The binder covers a largely helical face of its target, a HEPN domain-containing protein from Bacillota. Aliphatic and aromatic side chains mingle there with polar and charged ones, and two loop segments complete the surface.

Target sequence: MGRRRDRSGDSRRYYDWLANAKEDLDAAEILLDSDSTLNACAFHCQQCAEKALKGYVLFKTHQHLDGHNLAWLCRQAMKIDRRFSEWLDESVILNRYYIETRYPADIPLNLDYKTVNRAYDMARSMYRFICDEVYENSDTED

Starting design, a 66-residue minibinder: QSLEEVAREIAREKGIDLSDEEIEQFAEFLHDLLGGEDEDLAESLYFYAEHGIFPVLVDRFRRSQQ

The two are predicted to dock like this:
Amino acid sequence: MGRRRDRSGDSRRYYDWLANAKEDLDAAEILLDSDSTLNACAFHCQQCAEKALKGYVLFKTHQHLDGHNLAWLCRQAMKIDRRFSEWLDESVILNRYYIETRYPADIPLNLDYKTVNRAYDMARSMYRFICDEVYENSDTED
Amino acid sequence: QSLEEVAREIAREKGIDLSDEEIEQFAEFLHDLLGGEDEDLAESLYFYAEHGIFPVLVDRFRRSQQ
Repeated sequence: MGRRRDRSGDSRRYYDWLANAKEDLDAAEILLDSDSTLNACAFHCQQCAEKALKGYVLFKTHQHLDGHNLAWLCRQAMKIDRRFSEWLDESVILNRYYIETRYPADIPLNLDYKTVNRAYDMARSMYRFICDEVYENSDTED
Repeated sequence: QSLEEVAREIAREKGIDLSDEEIEQFAEFLHDLLGGEDEDLAESLYFYAEHGIFPVLVDRFRRSQQ
């Protein structure tokens, strides 16, 4: 029997979410290097977390979660693995960056490097944890 | 508790004056912005308030009404 990719359920779609989350994390890493792009960096940190959580829940439960409520998304992940409680406060903070970018014209985000670097570390740690949990339980092949 | 009940409670606690009509419209605004079910948004709204985000949401709501 050759290698197979099981198309049952949503396993391939969870991978797409995690790949897109990685792109946001990579973008955030680049944008962190300049004061003029710190707001954009923070936005990509939020996008990474949102997509990673959606991918994780899709993988574990086959449910496609919608919306931009990061606190709620994190709570869904907590129903599966209570270790996600470690990111609940961070999810709320990251969610502000989505709210602010949805309505960007009138309220400046005055974010400094320290705040954004912390957001980046949070998104990266959550992403890595999710990938470890997802890819330890899936077939991998060179 | 419903999203409207929670929003009213938090607004009162923070001294933010929202009429009953504005509370209804604010709940609709939150559904449009964040998505999800009424119960889930209501629960999340407590967390947003704890992190100082509730006034930001009200400000953006008021701008959306202009």

Nothing here is measured at the bench: the structures and all effects on binding are computed predictions. Each variant is made from the best design so far, the incumbent, and compared with it. All substitutions are in the binder.

Q: L34, in helix 2, rests against target N69 and shares a backbone hydrogen bond with target H68. How does L34H look for binding?

A: Very poor; predicted binding deteriorates sharply. No reliable bound arrangement emerges. A polar ring may fit badly where leucine lets the two backbones meet.

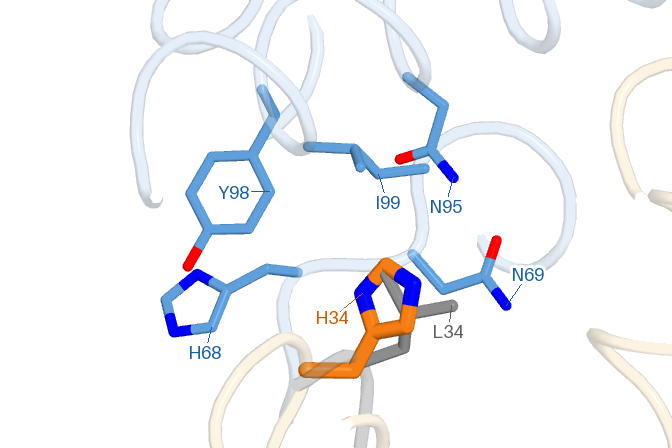
L34H near target H68, N69 and Y98, with the old side chain gray, the new one orange and target residues blue. Throughout, dashed lines are the polar contacts of just the one model drawn; some don't hold up in repeat predictions, and the text doesn't count them.

Q: Y48, in helix 3, touches target V92 and N95 and hydrogen-bonds to target N69 and N95. Does Y48F retain, exceed or fall short of the incumbent's binding?

A: It exceeds it in the prediction and becomes the incumbent. F48 keeps the packing without the hydrogen bonds, suggesting that they do not repay the cost of removing tyrosine's hydroxyl from water.

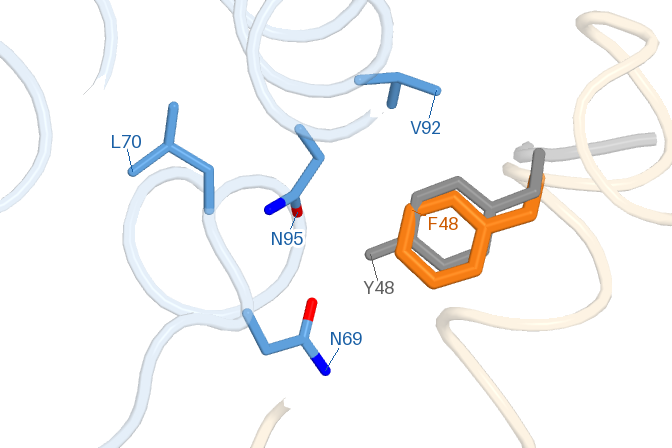
Y48F beside target N69, L70, V92 and N95.

Q: D40, in helix 3, lies against target W72 and hydrogen-bonds to it, while L57, in helix 4, touches target I99. What word describes the binding consequence of D40Y with L57W?

A: Decline, predicted to be steep. The binder cannot be placed with confidence. Either bulky ring might crowd the interface, but their effects cannot be separated.

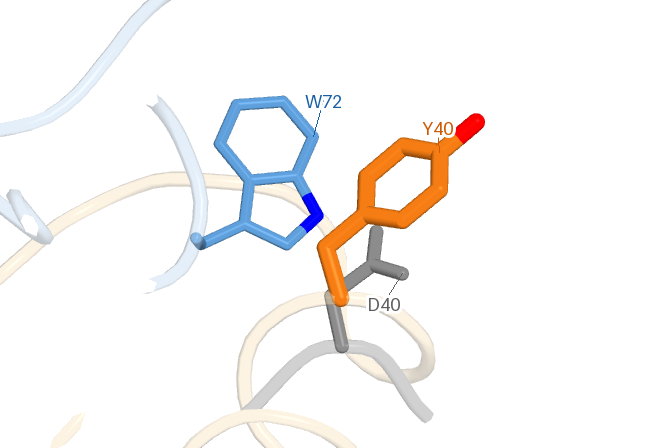
D40Y beside target W72.

Q: S44, in helix 3, hydrogen-bonds to target N69 and R75. R60, in helix 4, touches target E100 and Y103 and hydrogen-bonds to the latter's backbone. Does S44N with R60V represent an improvement?

A: No, a predicted regression. N44 bonds only to target R75, and V60 touches target I99 and Y103 without the backbone bond. Binder L34 also loses its packing against target H68. Either missing hydrogen bond could contribute.

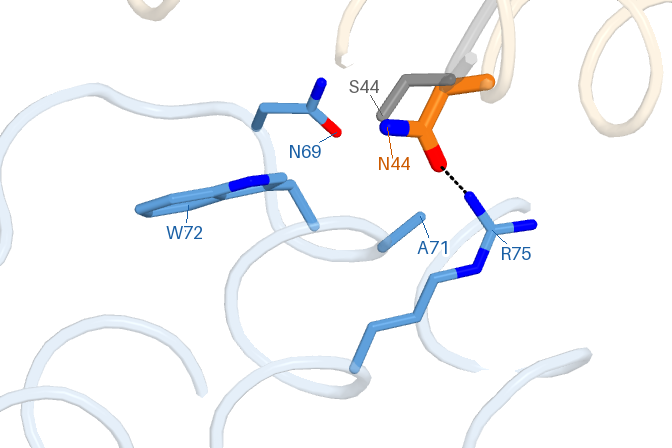
S44N among target N69, A71, W72 and R75.

Q: In helix 3, L41 grazes target N69, and E43 forms a salt bridge with target R75. Is L41Y with E43L tolerated without loss of affinity?

A: No, much of the predicted affinity is lost, and the bound position is uncertain. Leucine cannot form the salt bridge and tyrosine may lack room, but neither cause is isolated.

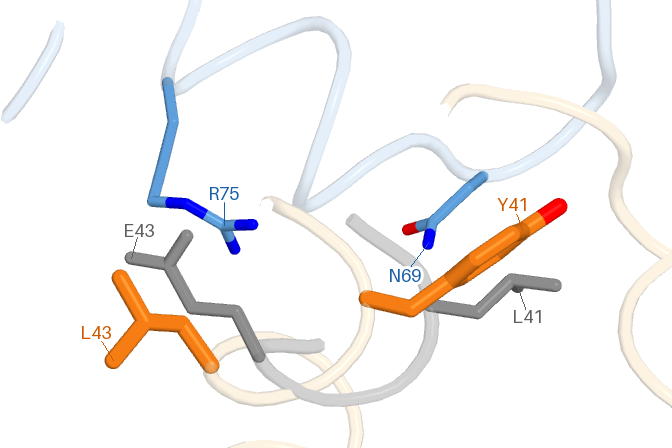
L41Y and E43L with target N69 and R75.

Q: F47, in helix 3, contacts target R75, L88 and V92, and I53, in helix 4, contacts target V92 and R96. How does F47L with I53V look for binding?

A: Promising: modelled binding improves, and both substitutions carry forward. L47 still touches target L88 and V92, and V53 still touches target R96. The reduced contact does not explain the gain, although smaller nonpolar side chains might let the helices settle more comfortably.

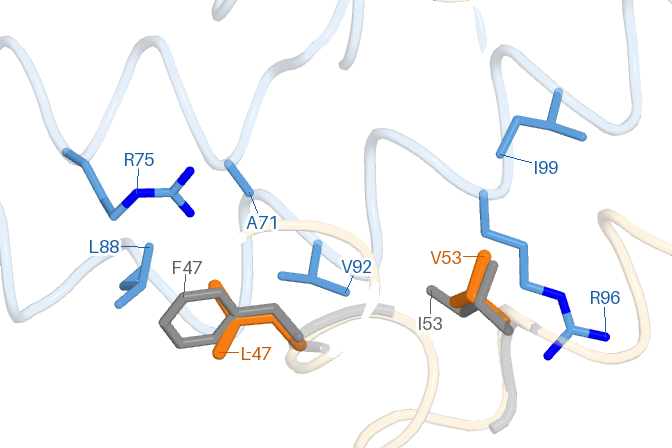
F47L and I53V with target R75, L88, V92 and R96.

Q: E43 pairs with target R75, while R60 lies against target I99, E100 and Y103 and bonds to that tyrosine's backbone. Does E43Y with R60Q retain, exceed or fall short of the incumbent's binding?

A: It is computed to exceed it, and both substitutions join the incumbent. Y43 leans on target R75 without a salt bridge, and Q60 preserves the arginine's contacts. Binder F48, H51 and V56 gain contacts with target I99, I93 and R96 respectively, while binder L33 leaves target Y103. The salt bridge appears dispensable here, though neither substitution can be credited alone.

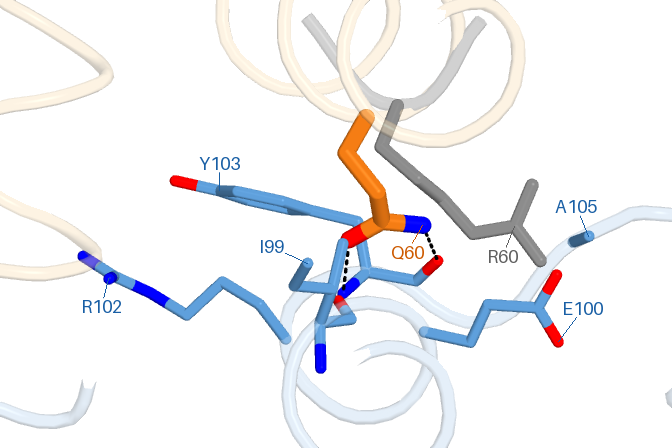
R60Q beside target I99, E100 and Y103.

Q: Q60 now touches target I99, E100 and Y103 and supplies the bond to the tyrosine's backbone. What does Q60W mean for binding?

A: Decline, and a large one by prediction. W60 touches target I99, E100 and A105 and hydrogen-bonds to the glutamate, but gives up target Y103 entirely. Binder F48 also loses target I99. The large ring probably cannot reproduce glutamine's fit against the loop.

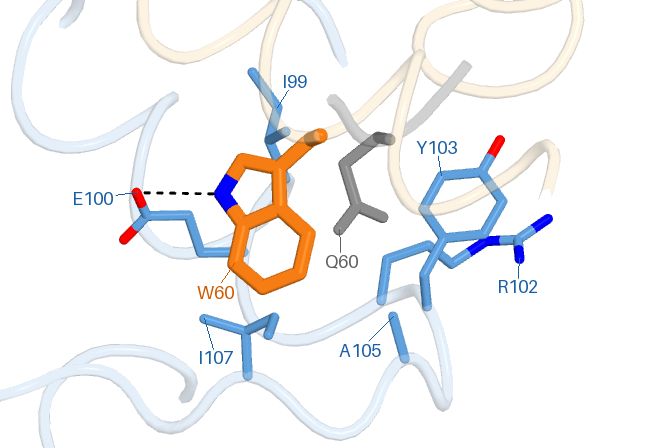
Q60W with target I99, E100, Y103 and A105.

Q: L47 rests on target V92, and Q60 spans target I99, E100 and Y103. Does L47A with Q60I improve binding?

A: No, modelled binding regresses badly. A47 still reaches target V92, but I60 keeps only packing against target Y103, since its side chain cannot hydrogen-bond. Binder L33 regains that tyrosine as binder R63 loses it, and binder H51 loses a hydrogen bond to target D89. Thinner packing and the missing bonds are both plausible causes.

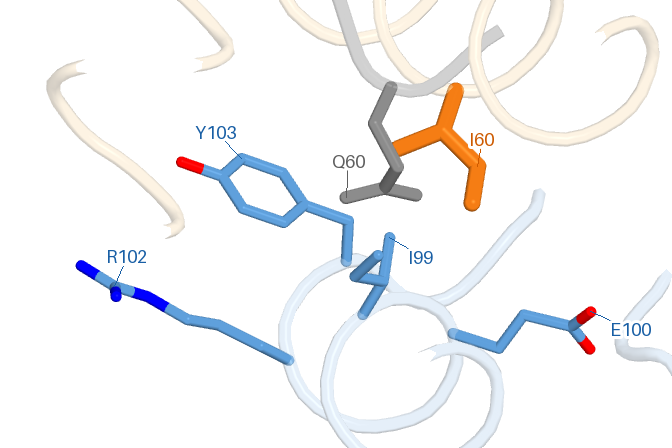
Q60I beside target I99, E100, R102 and Y103.

Q: In helix 4, Q60 bonds to the backbone of target Y103, and R63 lies against target Y103 and A105. Is Q60H with R63N tolerated without loss of affinity?

A: No, predicted affinity drops. H60 keeps glutamine's contacts, hydrogen bond included, but N63 only brushes target A105. Binder F48 loses target I99, while binder L33 gains target Y103. Keeping the backbone bond is apparently not enough, and shorter reach at position 63 may matter.

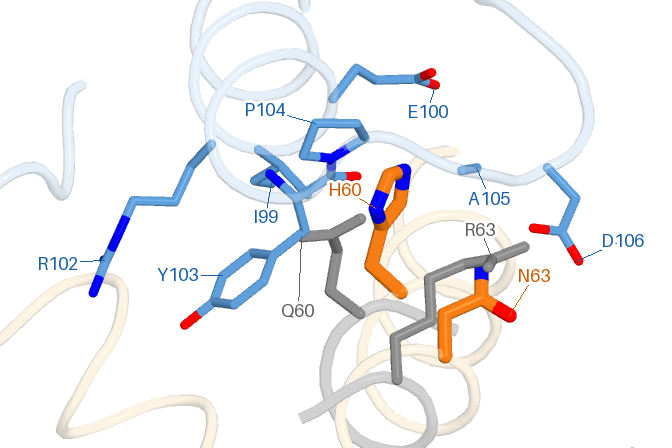
Q60H and R63N with target I99, E100, Y103 and A105.

Q: E50, in helix 3, has no lasting contact with the target. How does E50R look for binding?

A: Unremarkable, with predicted binding about unchanged, so the incumbent stays. R50 finds no steady partner either, which probably explains why reversing the charge matters so little.

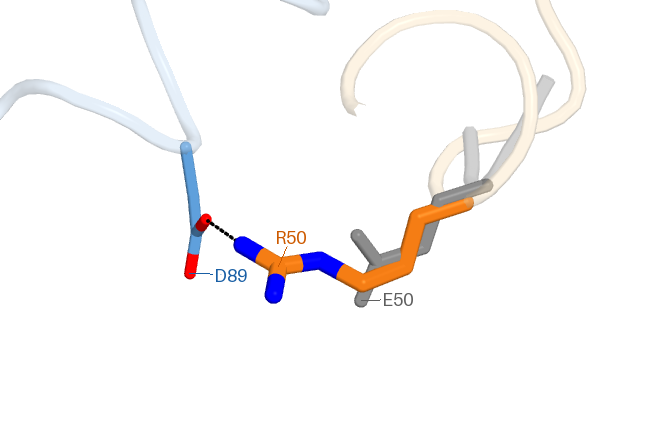
E50R with target D89.

Q: L33, in helix 2, nestles against target Y98, I99 and R102, and its backbone hydrogen-bonds to that tyrosine. V53 touches target R96. Does L33D with V53D retain, exceed or fall short of the incumbent's binding?

A: It falls far short in the model, and the binder shifts. D33 forms a salt bridge with target R102 and a hydrogen bond with target Y103, while D53 stays against target R96. Binder L34 changes partners, and binder D40 and S44 lose their bonds to target W72 and N69. The new polar contacts seem a poor exchange for nonpolar packing, even with arginines nearby.

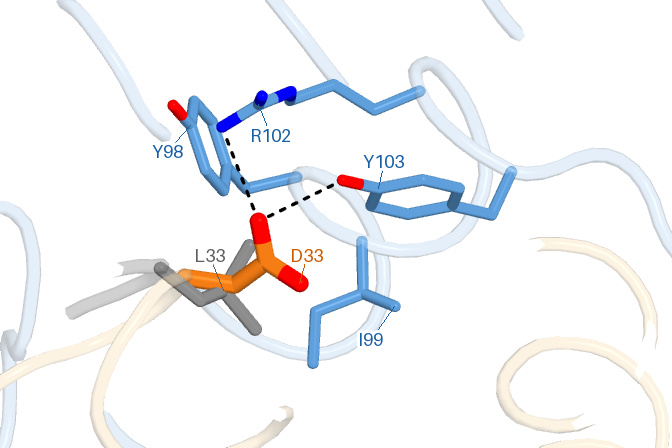
L33D among target Y98, I99, R102 and Y103.

Q: H51, in helix 3, touches target D89, V92 and I93 and hydrogen-bonds to the aspartate, while Q60 holds the backbone of target Y103. Which word sums up binding after H51D with Q60W?

A: Decline, computed to be severe, with no dependable complex to inspect. D51 might repel target D89, but Q60W is already very damaging alone, so the cost of H51D is unknown.

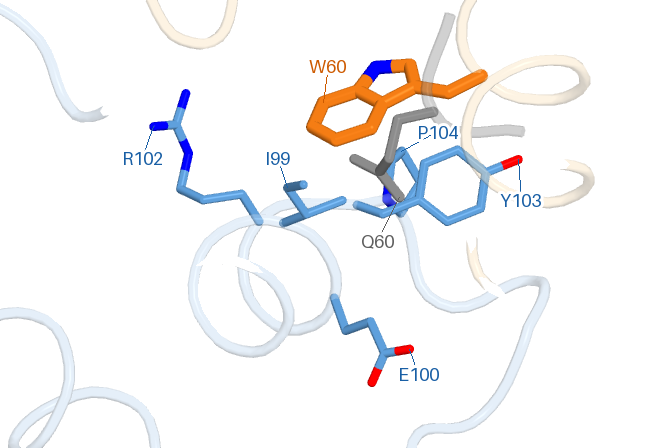
Q60W near target I99, E100, Y103 and P104.

Q: L34 sits against target H68 and N69, and F48 against target V92, N95 and I99. Does L34Y with F48T represent an improvement?

A: No, a large predicted regression, and the binder's placement is unresolved. As with L34H, a ring may disturb the backbone pairing, while threonine may leave phenylalanine's space underfilled.

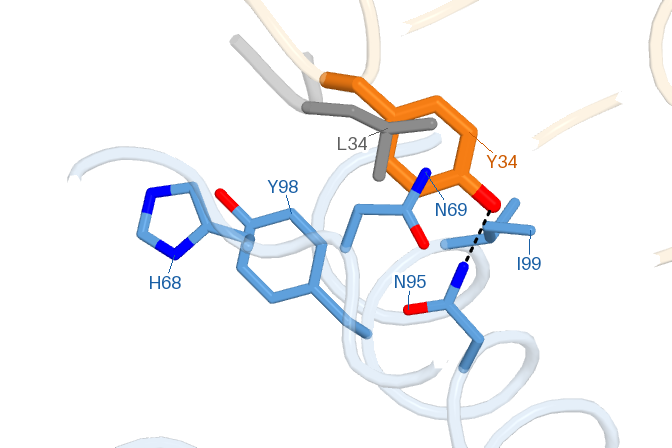
L34Y near target H68, N69, N95 and Y98.

Q: D40 hydrogen-bonds to target W72, and R63 contacts target Y103 and A105. Is D40I with R63M tolerated without loss of affinity?

A: No, expected affinity falls sharply. I40 touches target W72 without the hydrogen bond, and M63 merely skims target D106. Losing either the bond or the loop packing could be responsible.

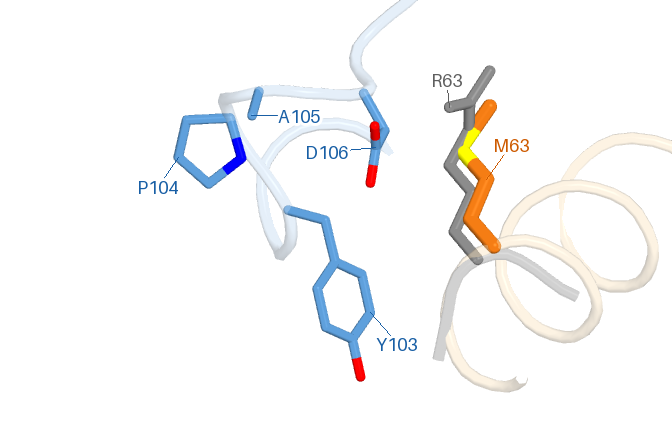
R63M beside target Y103, P104, A105 and D106.

Q: D32, in helix 2, makes only glancing contact with target R102. How does D32M look for binding?

A: Unremarkable: computed binding is about the same, and the substitution is not kept. M32 has no persistent target contact, suggesting a peripheral position.

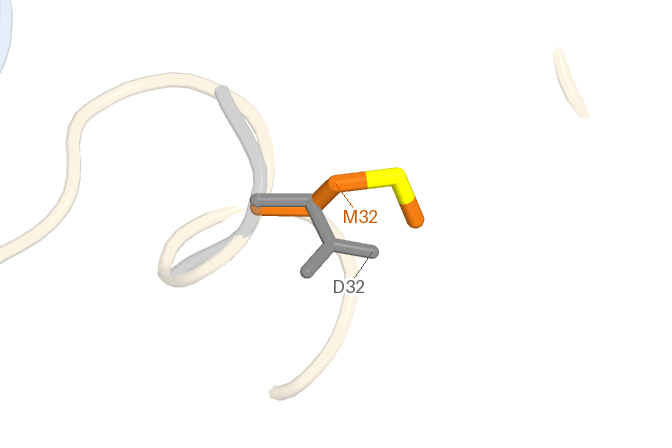
D32M, with no target residue close enough to be drawn.

The best design overall carries E43Y, F47L, Y48F, I53V and R60Q. Its predicted binding is far better than that of the starting design, and its interface is modelled with confidence.

Final sequence: QSLEEVAREIAREKGIDLSDEEIEQFAEFLHDLLGGEDEDLAYSLYLFAEHGVFPVLVDQFRRSQQ

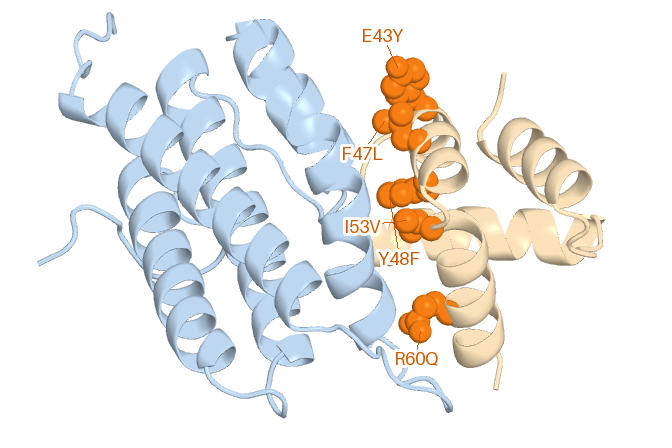
The final complex, with the target pale blue, the binder pale orange and side chains that differ from the start as orange spheres.

The predictions favor a nonpolar center of carefully sized side chains: binder L33 against target Y98, I99 and R102, and binder L34 where the backbone pairs with target H68. Binder L47, F48, V53 and L57 cover the stretch from target V92 to I99. Phenylalanine over tyrosine at position 48 is the only gain traced to a single substitution; the others come in pairs.

Around that center, the favored design hydrogen-bonds through binder D40 to target W72, binder S44 to target N69, binder H51 to target D89 and binder Q60 to the backbone of target Y103. Binder Y43 offers a ring to target R75, and the long side chain of binder R63 reaches target Y103 and A105.

The predictions argue most directly against histidine at binder position 34 and tryptophan at 60. Paired substitutions also caution against acids at 33 and 53, very small residues at 47 and 48, added bulk at 41 and 57, and nonpolar replacements at 40 and 60. Binder positions 32 and 50 appear indifferent to the changes tried.